A phenylalanine on a helix of the ribonuclease P protein component from Blochmannia marked this site, flanked by aliphatic side chains and by strands and loops bearing lysine and arginine. The binder was a nanobody, and each round mutated the best design so far, called the parent. All structures and binding outcomes here were computed, with no affinity measurements behind them.

Target sequence: MNRKFLPKRARLLNLNEFIFVFQKPERVKTTGITLFSRSNRLGYPRIGLAISKKYVKYAHERNRIKRHIRETFRTCQHNLLAKDFVLTIRSKEIIYYKNKTLIQELEKLWYHHLC

Starting nanobody: QVQLVESGGGLVQPGGSLRLSCVASGFTDNDDSIILYGWFRQAPGKEREGLSRILIYGSGITSYSDSVKGRFTISRDNAKNTVYLQMNSLKPEDTAVYYCARVSSPELPTLKFDYWGQGTQVTVSS

The predicted pose of the binder on its target:
Amino acid sequence: MNRKFLPKRARLLNLNEFIFVFQKPERVKTTGITLFSRSNRLGYPRIGLAISKKYVKYAHERNRIKRHIRETFRTCQHNLLAKDFVLTIRSKEIIYYKNKTLIQELEKLWYHHLC
Amino acid sequence: QVQLVESGGGLVQPGGSLRLSCVASGFTDNDDSIILYGWFRQAPGKEREGLSRILIYGSGITSYSDSVKGRFTISRDNAKNTVYLQMNSLKPEDTAVYYCARVSSPELPTLKFDYWGQGTQVTVSS
């Protein structure tokens, strides 16, 4: 498996990058997660995270979830379509997933968008 | 029946600070709504200028125009349905009527704001 670091260019950081996705989003939902996506013209995928305190109250839980999202994205990024993604949490129940279960659910979402 | 009401304007000396509030009422949002607020200003004889925006999705994602970046801070209090603009290091050129604007929908097909407040006057003068 060829490992790559998740470079800054692969992250959505500013508001305009998030708005781009939200202007014509495709949605894929799983238990507790909504993944928005929109084809870009960059030739590689990018990801932005939007995790609300409404669903994940504590910062350490938001950071744990963010870490797994970034790790699963990084490991499959070479096989993903050239889309900008925004991942959001829609359920408090996600904080009770064990790490293995959370990783499996995230991988299902990424598998929707393989080349 | 929906409205945005700005407050907190007034007269302030150069170098001073003001905090503007924008209270939203009557909006019926759901969990799929994407909500964007903006602060704008218009000085006499000038075009309306966008200052700052906040996306109410996730942790709140902000942007600032170059003219106010580092001096102004947009923030929110979801419990009060209120968005704030903290204005520091105010200059005479910041004198204007300040407006709050909002859009919400399942998508944001344009960057146009659908709802506008009536504005609050800010005057920076010695």
């Amino acid at each position: 498996m060829n490992r790559k670091f998740l470079p800054k260019r692969a992250r959505l950081l500013n508001l305009n990058e998030f708005i781009f996705v939200f202007q014509k989003p495709e949605r894929v939902k799983t238990t507790g997660i909504t993944l928005f996506s929109r084809s870009n013209r960059l030739g590689y995928p990018r990801i932005g995270l939007a995790i609300s305190k409404k669903y994940v109250k504590y910062a350490h839980e938001r950071n744990r979830i963010k870490r797994h999202i970034r790790e699963t994205f990084r490991t499959c990024q070479h096989n993903l379509l050239a889309k900008d993604f925004v991942l959001t949490i829609r359920s408090k129940e996600i904080i009770y997933y064990k790490n293995k279960t959370l990783i499996q659910e995230l991988e299902k979402l990424w598998y929707h968008h393989l080349c | 029946q929906v409205q945005l009401v700005e407050s907190g304007g007034g007269l302030v000396q150069p170098g001073g600070s003001l905090r503007l509030s924008c209270v939203a009422s009557g909006f019926t949002d759901n969990d799929d709504s994407i909500i964007l607020y903006g602060w704008f200003r218009q000085a006499p004889g000038k075009e309306r200028e966008g200052l700052s925006r906040i996306l109410i999705y996730g942790s709140g994602i902000t942007s600032y125009s170059d003219s106010v970046k580092g001096r102004f801070t947009i923030s929110r209090d979801n419990a009060k349905n209120t968005v704030y603009l903290q204005m520091n290091s105010l200059k005479p050129e910041d004198t204007a009527v300040y407006y709050c604007a909002r859009v919400s929908s399942p998508e944001l097909p344009t960057l146009k704001f659908d709802y506008w407040g009536q504005g609050t006057q800010v005057t920076v003068s010695s």

Numbering ran sequentially along each chain, without an antibody scheme. That phenylalanine, target Phe22, initially met binder Ile34 in CDR1, Leu55 and Tyr57 in CDR2, and the backbone of Leu108 in CDR3.

Round 1, Arg53Val/Ile61His in CDR2, gave a large predicted loss. In the parent, both residues lay against target Leu15, while Arg53 hydrogen-bonded to target Asn16 and Ile61 touched target Phe18. The variant could not be placed reliably. Disturbing this largely nonpolar patch was a plausible cause, though neither mutation could be blamed alone.

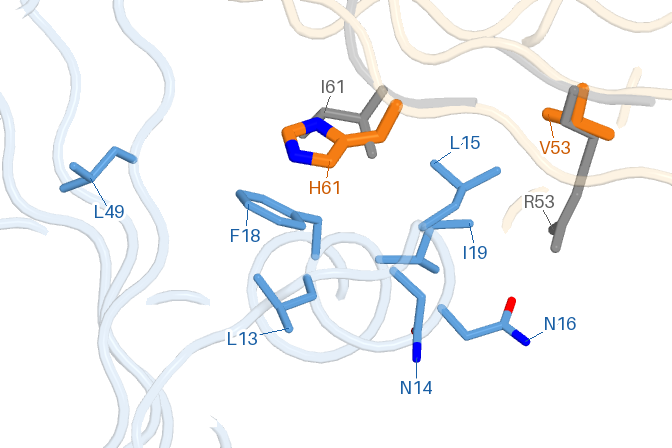
Arg53Val/Ile61His near target Leu15, Asn16 and Phe18, with old side chains gray, new ones orange and target residues blue. Dashes in these pictures mark polar contacts in a single prediction; a bond that most other predictions lack is treated as absent in the text.

In round 2, Tyr57Ile was predicted to boost binding greatly. The tyrosine had contacted target Phe22, Phe36, Ala50 and Thr88, hydrogen-bonding to the threonine. Isoleucine gave up Phe36 and the hydrogen bond but kept the rest, suggesting that a compact aliphatic group suited this hydrophobic surface better than a long phenol. This variant became the parent.

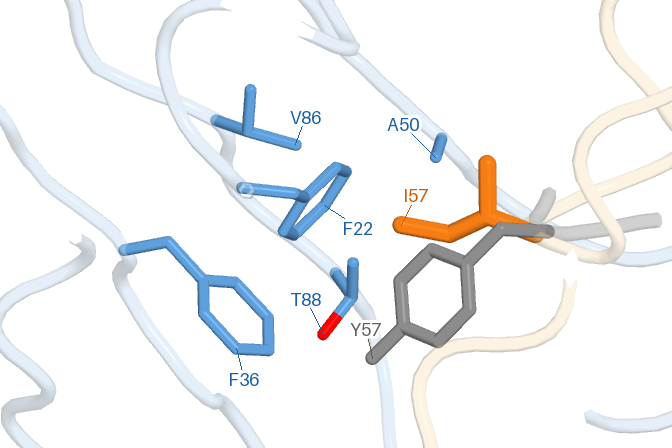
Tyr57Ile among target Phe22, Phe36, Ala50 and Thr88.

The round 3 variant, Glu107Arg/Leu108Gly in CDR3, was expected to be a weaker binder. Arginine still rested on target Pro25, but glycine lost leucine's packing against target Phe22 and moved its backbone hydrogen bonding from there to Gln23. Binder Pro106 also lost its bond to target Arg27. Added positive charge near that arginine may have hurt, but the effects were not separated.

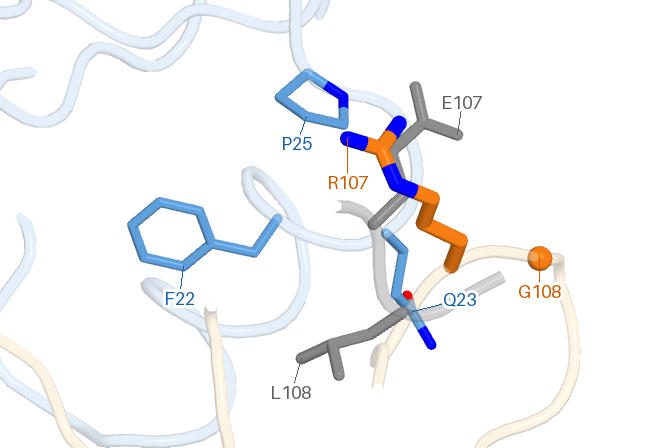
Glu107Arg/Leu108Gly beside target Phe22, Gln23 and Pro25.

Pro106Trp, in round 4, left predicted binding about level, so the parent stayed. Proline's backbone hydrogen bond to target Arg27 gave way to tryptophan packing against target Ile19, Phe22 and Gln23. Meanwhile binder Glu107 left target Pro25 and binder Leu108 left target Phe22, so the gains and losses may have cancelled.

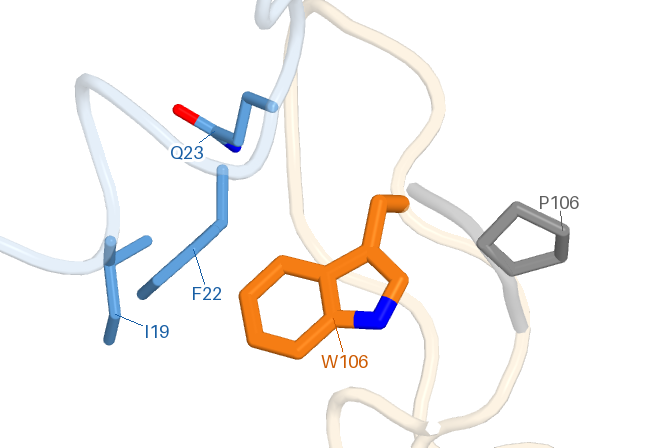
Pro106Trp near target Ile19, Phe22 and Gln23, with the old binder laid onto the new pose.

Round 5 tested Asp32Tyr in CDR1, which was predicted to diminish binding sharply. Aspartate had formed a salt bridge with target Lys29 and a backbone hydrogen bond to target Arg27, whereas tyrosine merely leaned on Lys29. CDR3 contacts also rearranged, and a new salt bridge from binder Glu107 to Arg27 did not compensate. This basic strand appeared to favor a carboxylate at binder position 32.

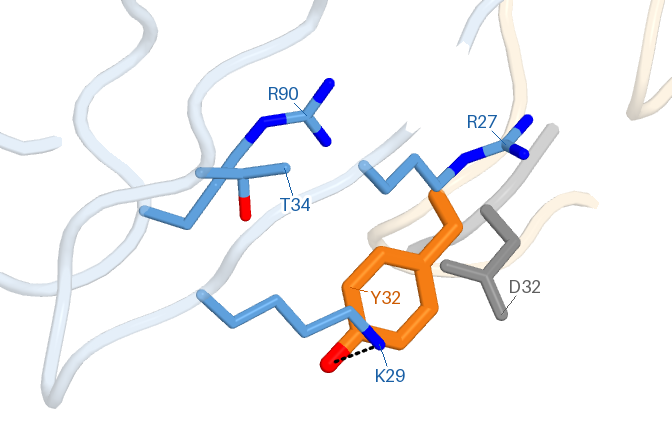
Asp32Tyr with target Arg27, Lys29 and Arg90.

Ile57Asp brought a large predicted loss in round 6. Isoleucine had nestled against target Phe22, Ala50 and Thr88, while the aspartate variant yielded no dependable model of the complex. Burying a charge against that mostly nonpolar surface was probably costly.

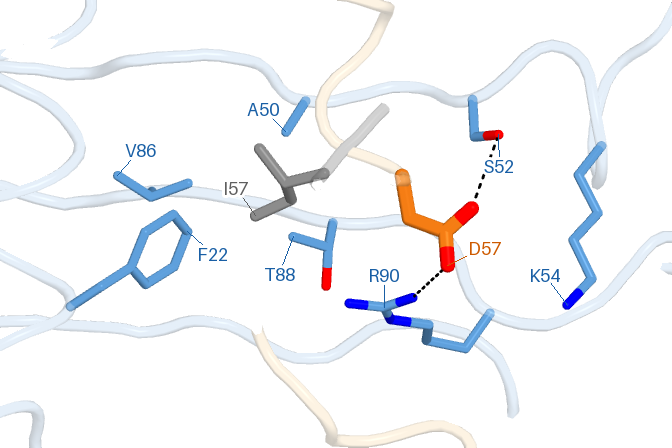
Ile57Asp near target Phe22, Ala50 and Thr88.

With Arg53Asn/Leu108Val, round 7 was expected to give a much weaker binder. Asparagine still touched target Leu15 but lacked arginine's hydrogen bond to Asn16. Valine only grazed target Phe22 and Gln23, without leucine's packing and backbone bond to Phe22. Both shorter side chains seemed to loosen the hold on the helix, in unknown shares.

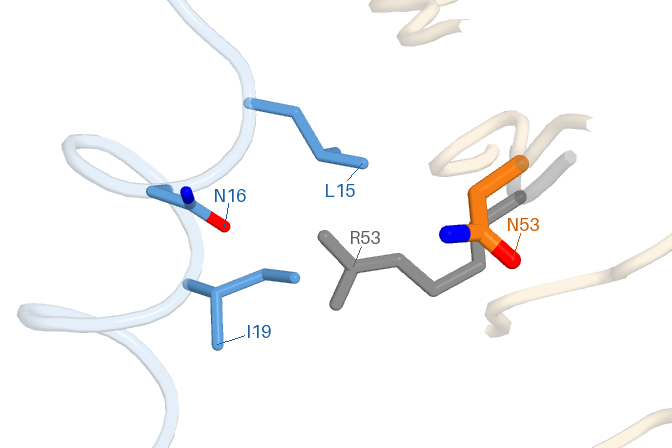
Arg53Asn beside target Leu15, Asn16 and Ile19.

Round 8, Pro106Trp/Leu111Asp, made little difference to predicted binding and was not kept. Tryptophan made much the same exchange of contacts as before, and aspartate gave up leucine's contact with target Ile19. Since Pro106Trp alone was also neutral, binder Leu111 seemed dispensable, at least with tryptophan covering Ile19.

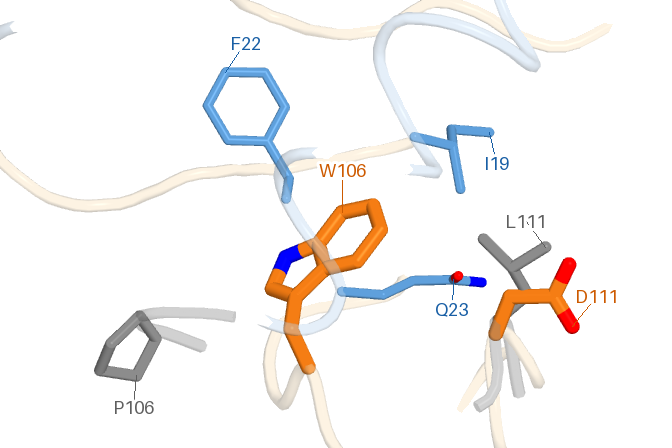
Pro106Trp/Leu111Asp near target Ile19, Phe22 and Gln23, with the old binder superimposed on the new pose.

In round 9, Gly58Phe in CDR2 was predicted to diminish binding. Glycine had only brushed target Ala50, Ile51 and Ser52. The new ring settled against Ala50 and Ser52, but binder Ile57 lost its own contact with Ala50, suggesting that the added bulk crowded a useful neighbor.

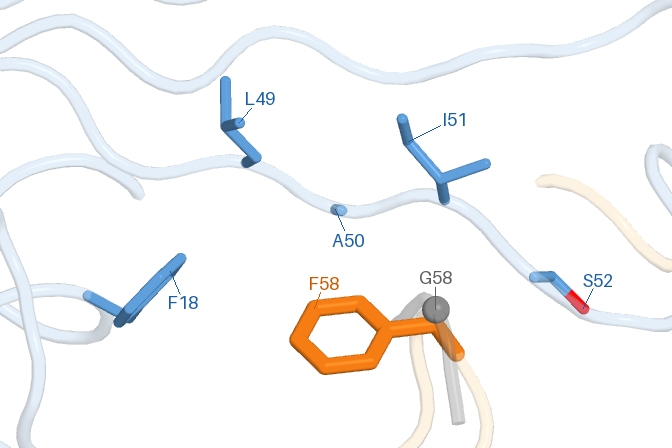
Gly58Phe alongside target Ala50, Ile51 and Ser52.

Gly58Phe/Leu108Asp followed in round 10, with a large predicted loss. The pose shifted, leaving the phenylalanine on target Ser52, and aspartate lost leucine's hold on target Phe22 without finding a steady partner. Other binder contacts with target Ile19, Pro25 and Arg27 fell away too. Comparison with round 9 suggested that aspartate at 108 added damage in this background.

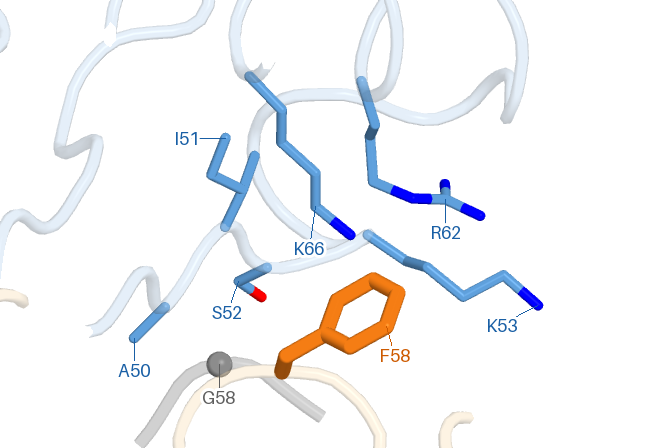
Gly58Phe in the double mutant, near target Ala50, Ile51 and Ser52.

Round 11 paired Pro106Leu/Leu108Gly for a predicted gain, and both entered the parent. Leucine at 106 traded proline's backbone bond to target Arg27 for packing against Phe22. Position 108 left Phe22 for a backbone hydrogen bond with target Gln23, and binder Glu107 gained a salt bridge to Arg27. The new leucine may have supplied the cover on Phe22 missing in round 3, although neither mutation was tested alone.

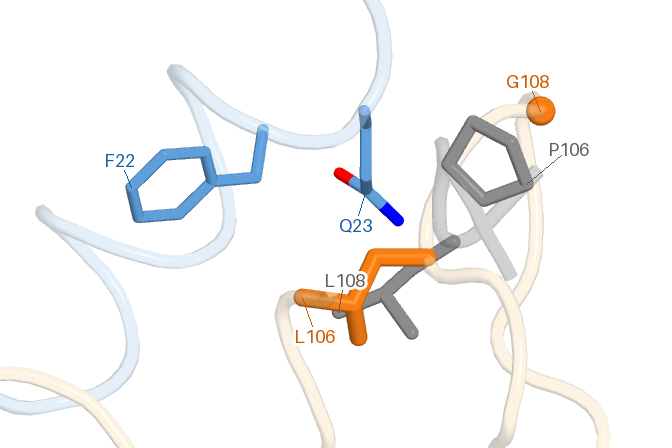
Pro106Leu/Leu108Gly at target Phe22 and Gln23, with the old binder overlaid on the new pose.

After Glu107Ile in round 12, predicted binding was essentially unchanged, and glutamate stayed. Isoleucine preserved the contact with target Pro25 but lost the salt bridge to Arg27. That ion pair apparently added little overall, as often happens where water competes for the charges.

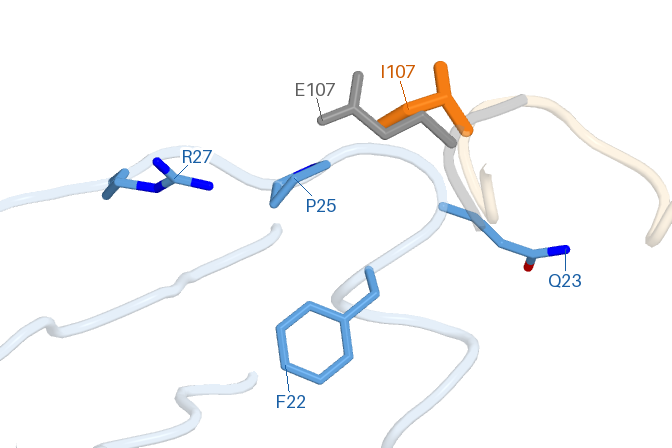
Glu107Ile next to target Pro25 and Arg27.

The round 13 variant, Leu36Ile/Gly108Gln, was expected to bind about as well as the parent and was set aside. In CDR1, isoleucine kept target Ile19 but lost Leu15. Position 108 still hydrogen-bonded to target Gln23, which binder Pro109 and Leu111 now also reached. These small exchanges seemed to balance.

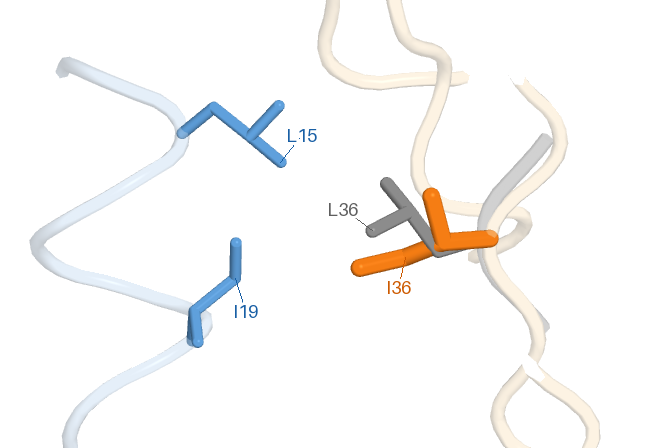
Leu36Ile facing target Leu15 and Ile19.

Round 14, Gly58Tyr, ended in a predicted loss. Where glycine had made only glancing contact, tyrosine spread across target Ser52, Tyr55, Thr88 and Arg90. The added contacts did not explain the result, but both aromatics tried here fared worse than glycine, perhaps because the loop needed its small size or backbone freedom.

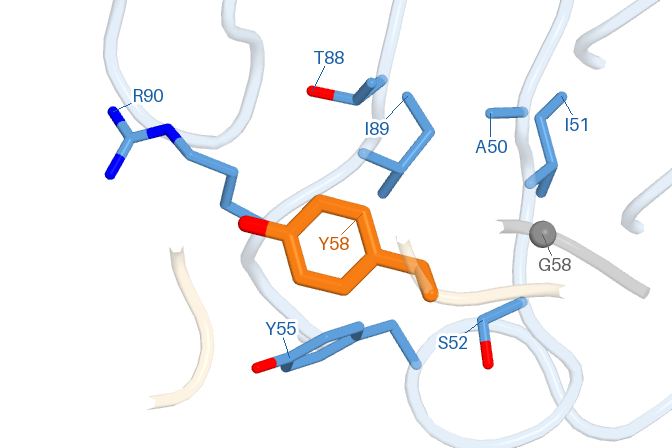
Gly58Tyr among target Ser52, Tyr55, Thr88 and Arg90.

In round 15, Ser59Ile/Gly60Asp in CDR2 was predicted to boost binding, and the pair was kept. Serine had scarcely reached target Ile51, whereas isoleucine lay against Ala50; position 60 had no lasting target contact before or after. Binder Gly58 gained a backbone hydrogen bond to target Ser52, binder Ile57 moved from target Thr88 to Phe18, and binder Leu106 reached target Ile19. The loop may have seated better, through either mutation or both.

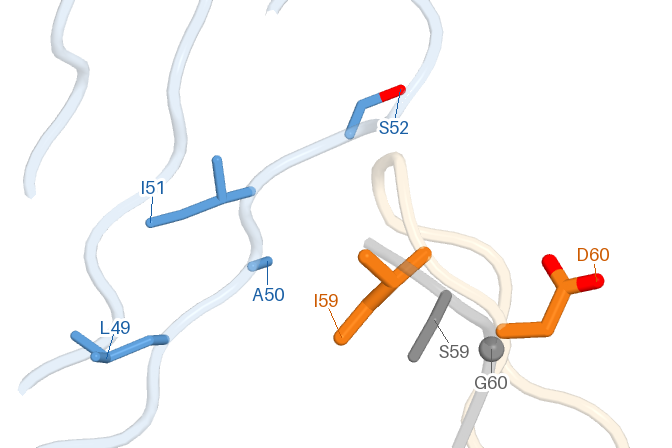
Ser59Ile/Gly60Asp near target Leu49, Ala50, Ile51 and Ser52.

The best design of the series carried Tyr57Ile/Ser59Ile/Gly60Asp/Pro106Leu/Leu108Gly. It had a confidently modelled interface and was expected to be a much stronger binder than the start.

Final nanobody: QVQLVESGGGLVQPGGSLRLSCVASGFTDNDDSIILYGWFRQAPGKEREGLSRILIIGIDITSYSDSVKGRFTISRDNAKNTVYLQMNSLKPEDTAVYYCARVSSLEGPTLKFDYWGQGTQVTVSS

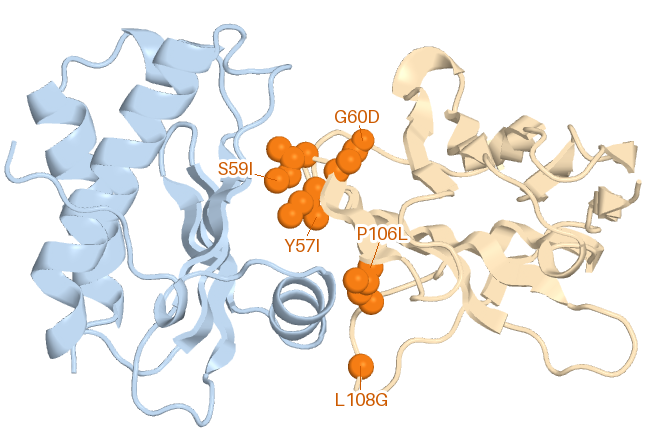
The whole final complex, with the target pale blue, the binder pale orange and side chains that differ from the start as orange spheres.

Overall, the predictions favored aliphatic cover for target Leu15, Phe18, Ile19, Phe22 and Ala50. The clearest case was binder Ile57, joined in the model by Ile34, Leu36, Leu55, Ile59, Ile61 and Leu106. Around this core they favored acidic CDR1 residues facing basic ones: binder Asp31 paired with target Lys54, and binder Asp32 with target Lys29 or, in the final model, Arg90. Binder Arg53 reaching target Asn16 also looked worth keeping, though it was changed only in pairs. CDR3 was more tolerant, with the favored arrangement placing Leu106 on target Phe22 and the Gly108 backbone on target Gln23. The predictions disfavored aspartate or tyrosine at binder position 57, aromatics in place of Gly58, tyrosine in place of Asp32 and, probably, aspartate at 108.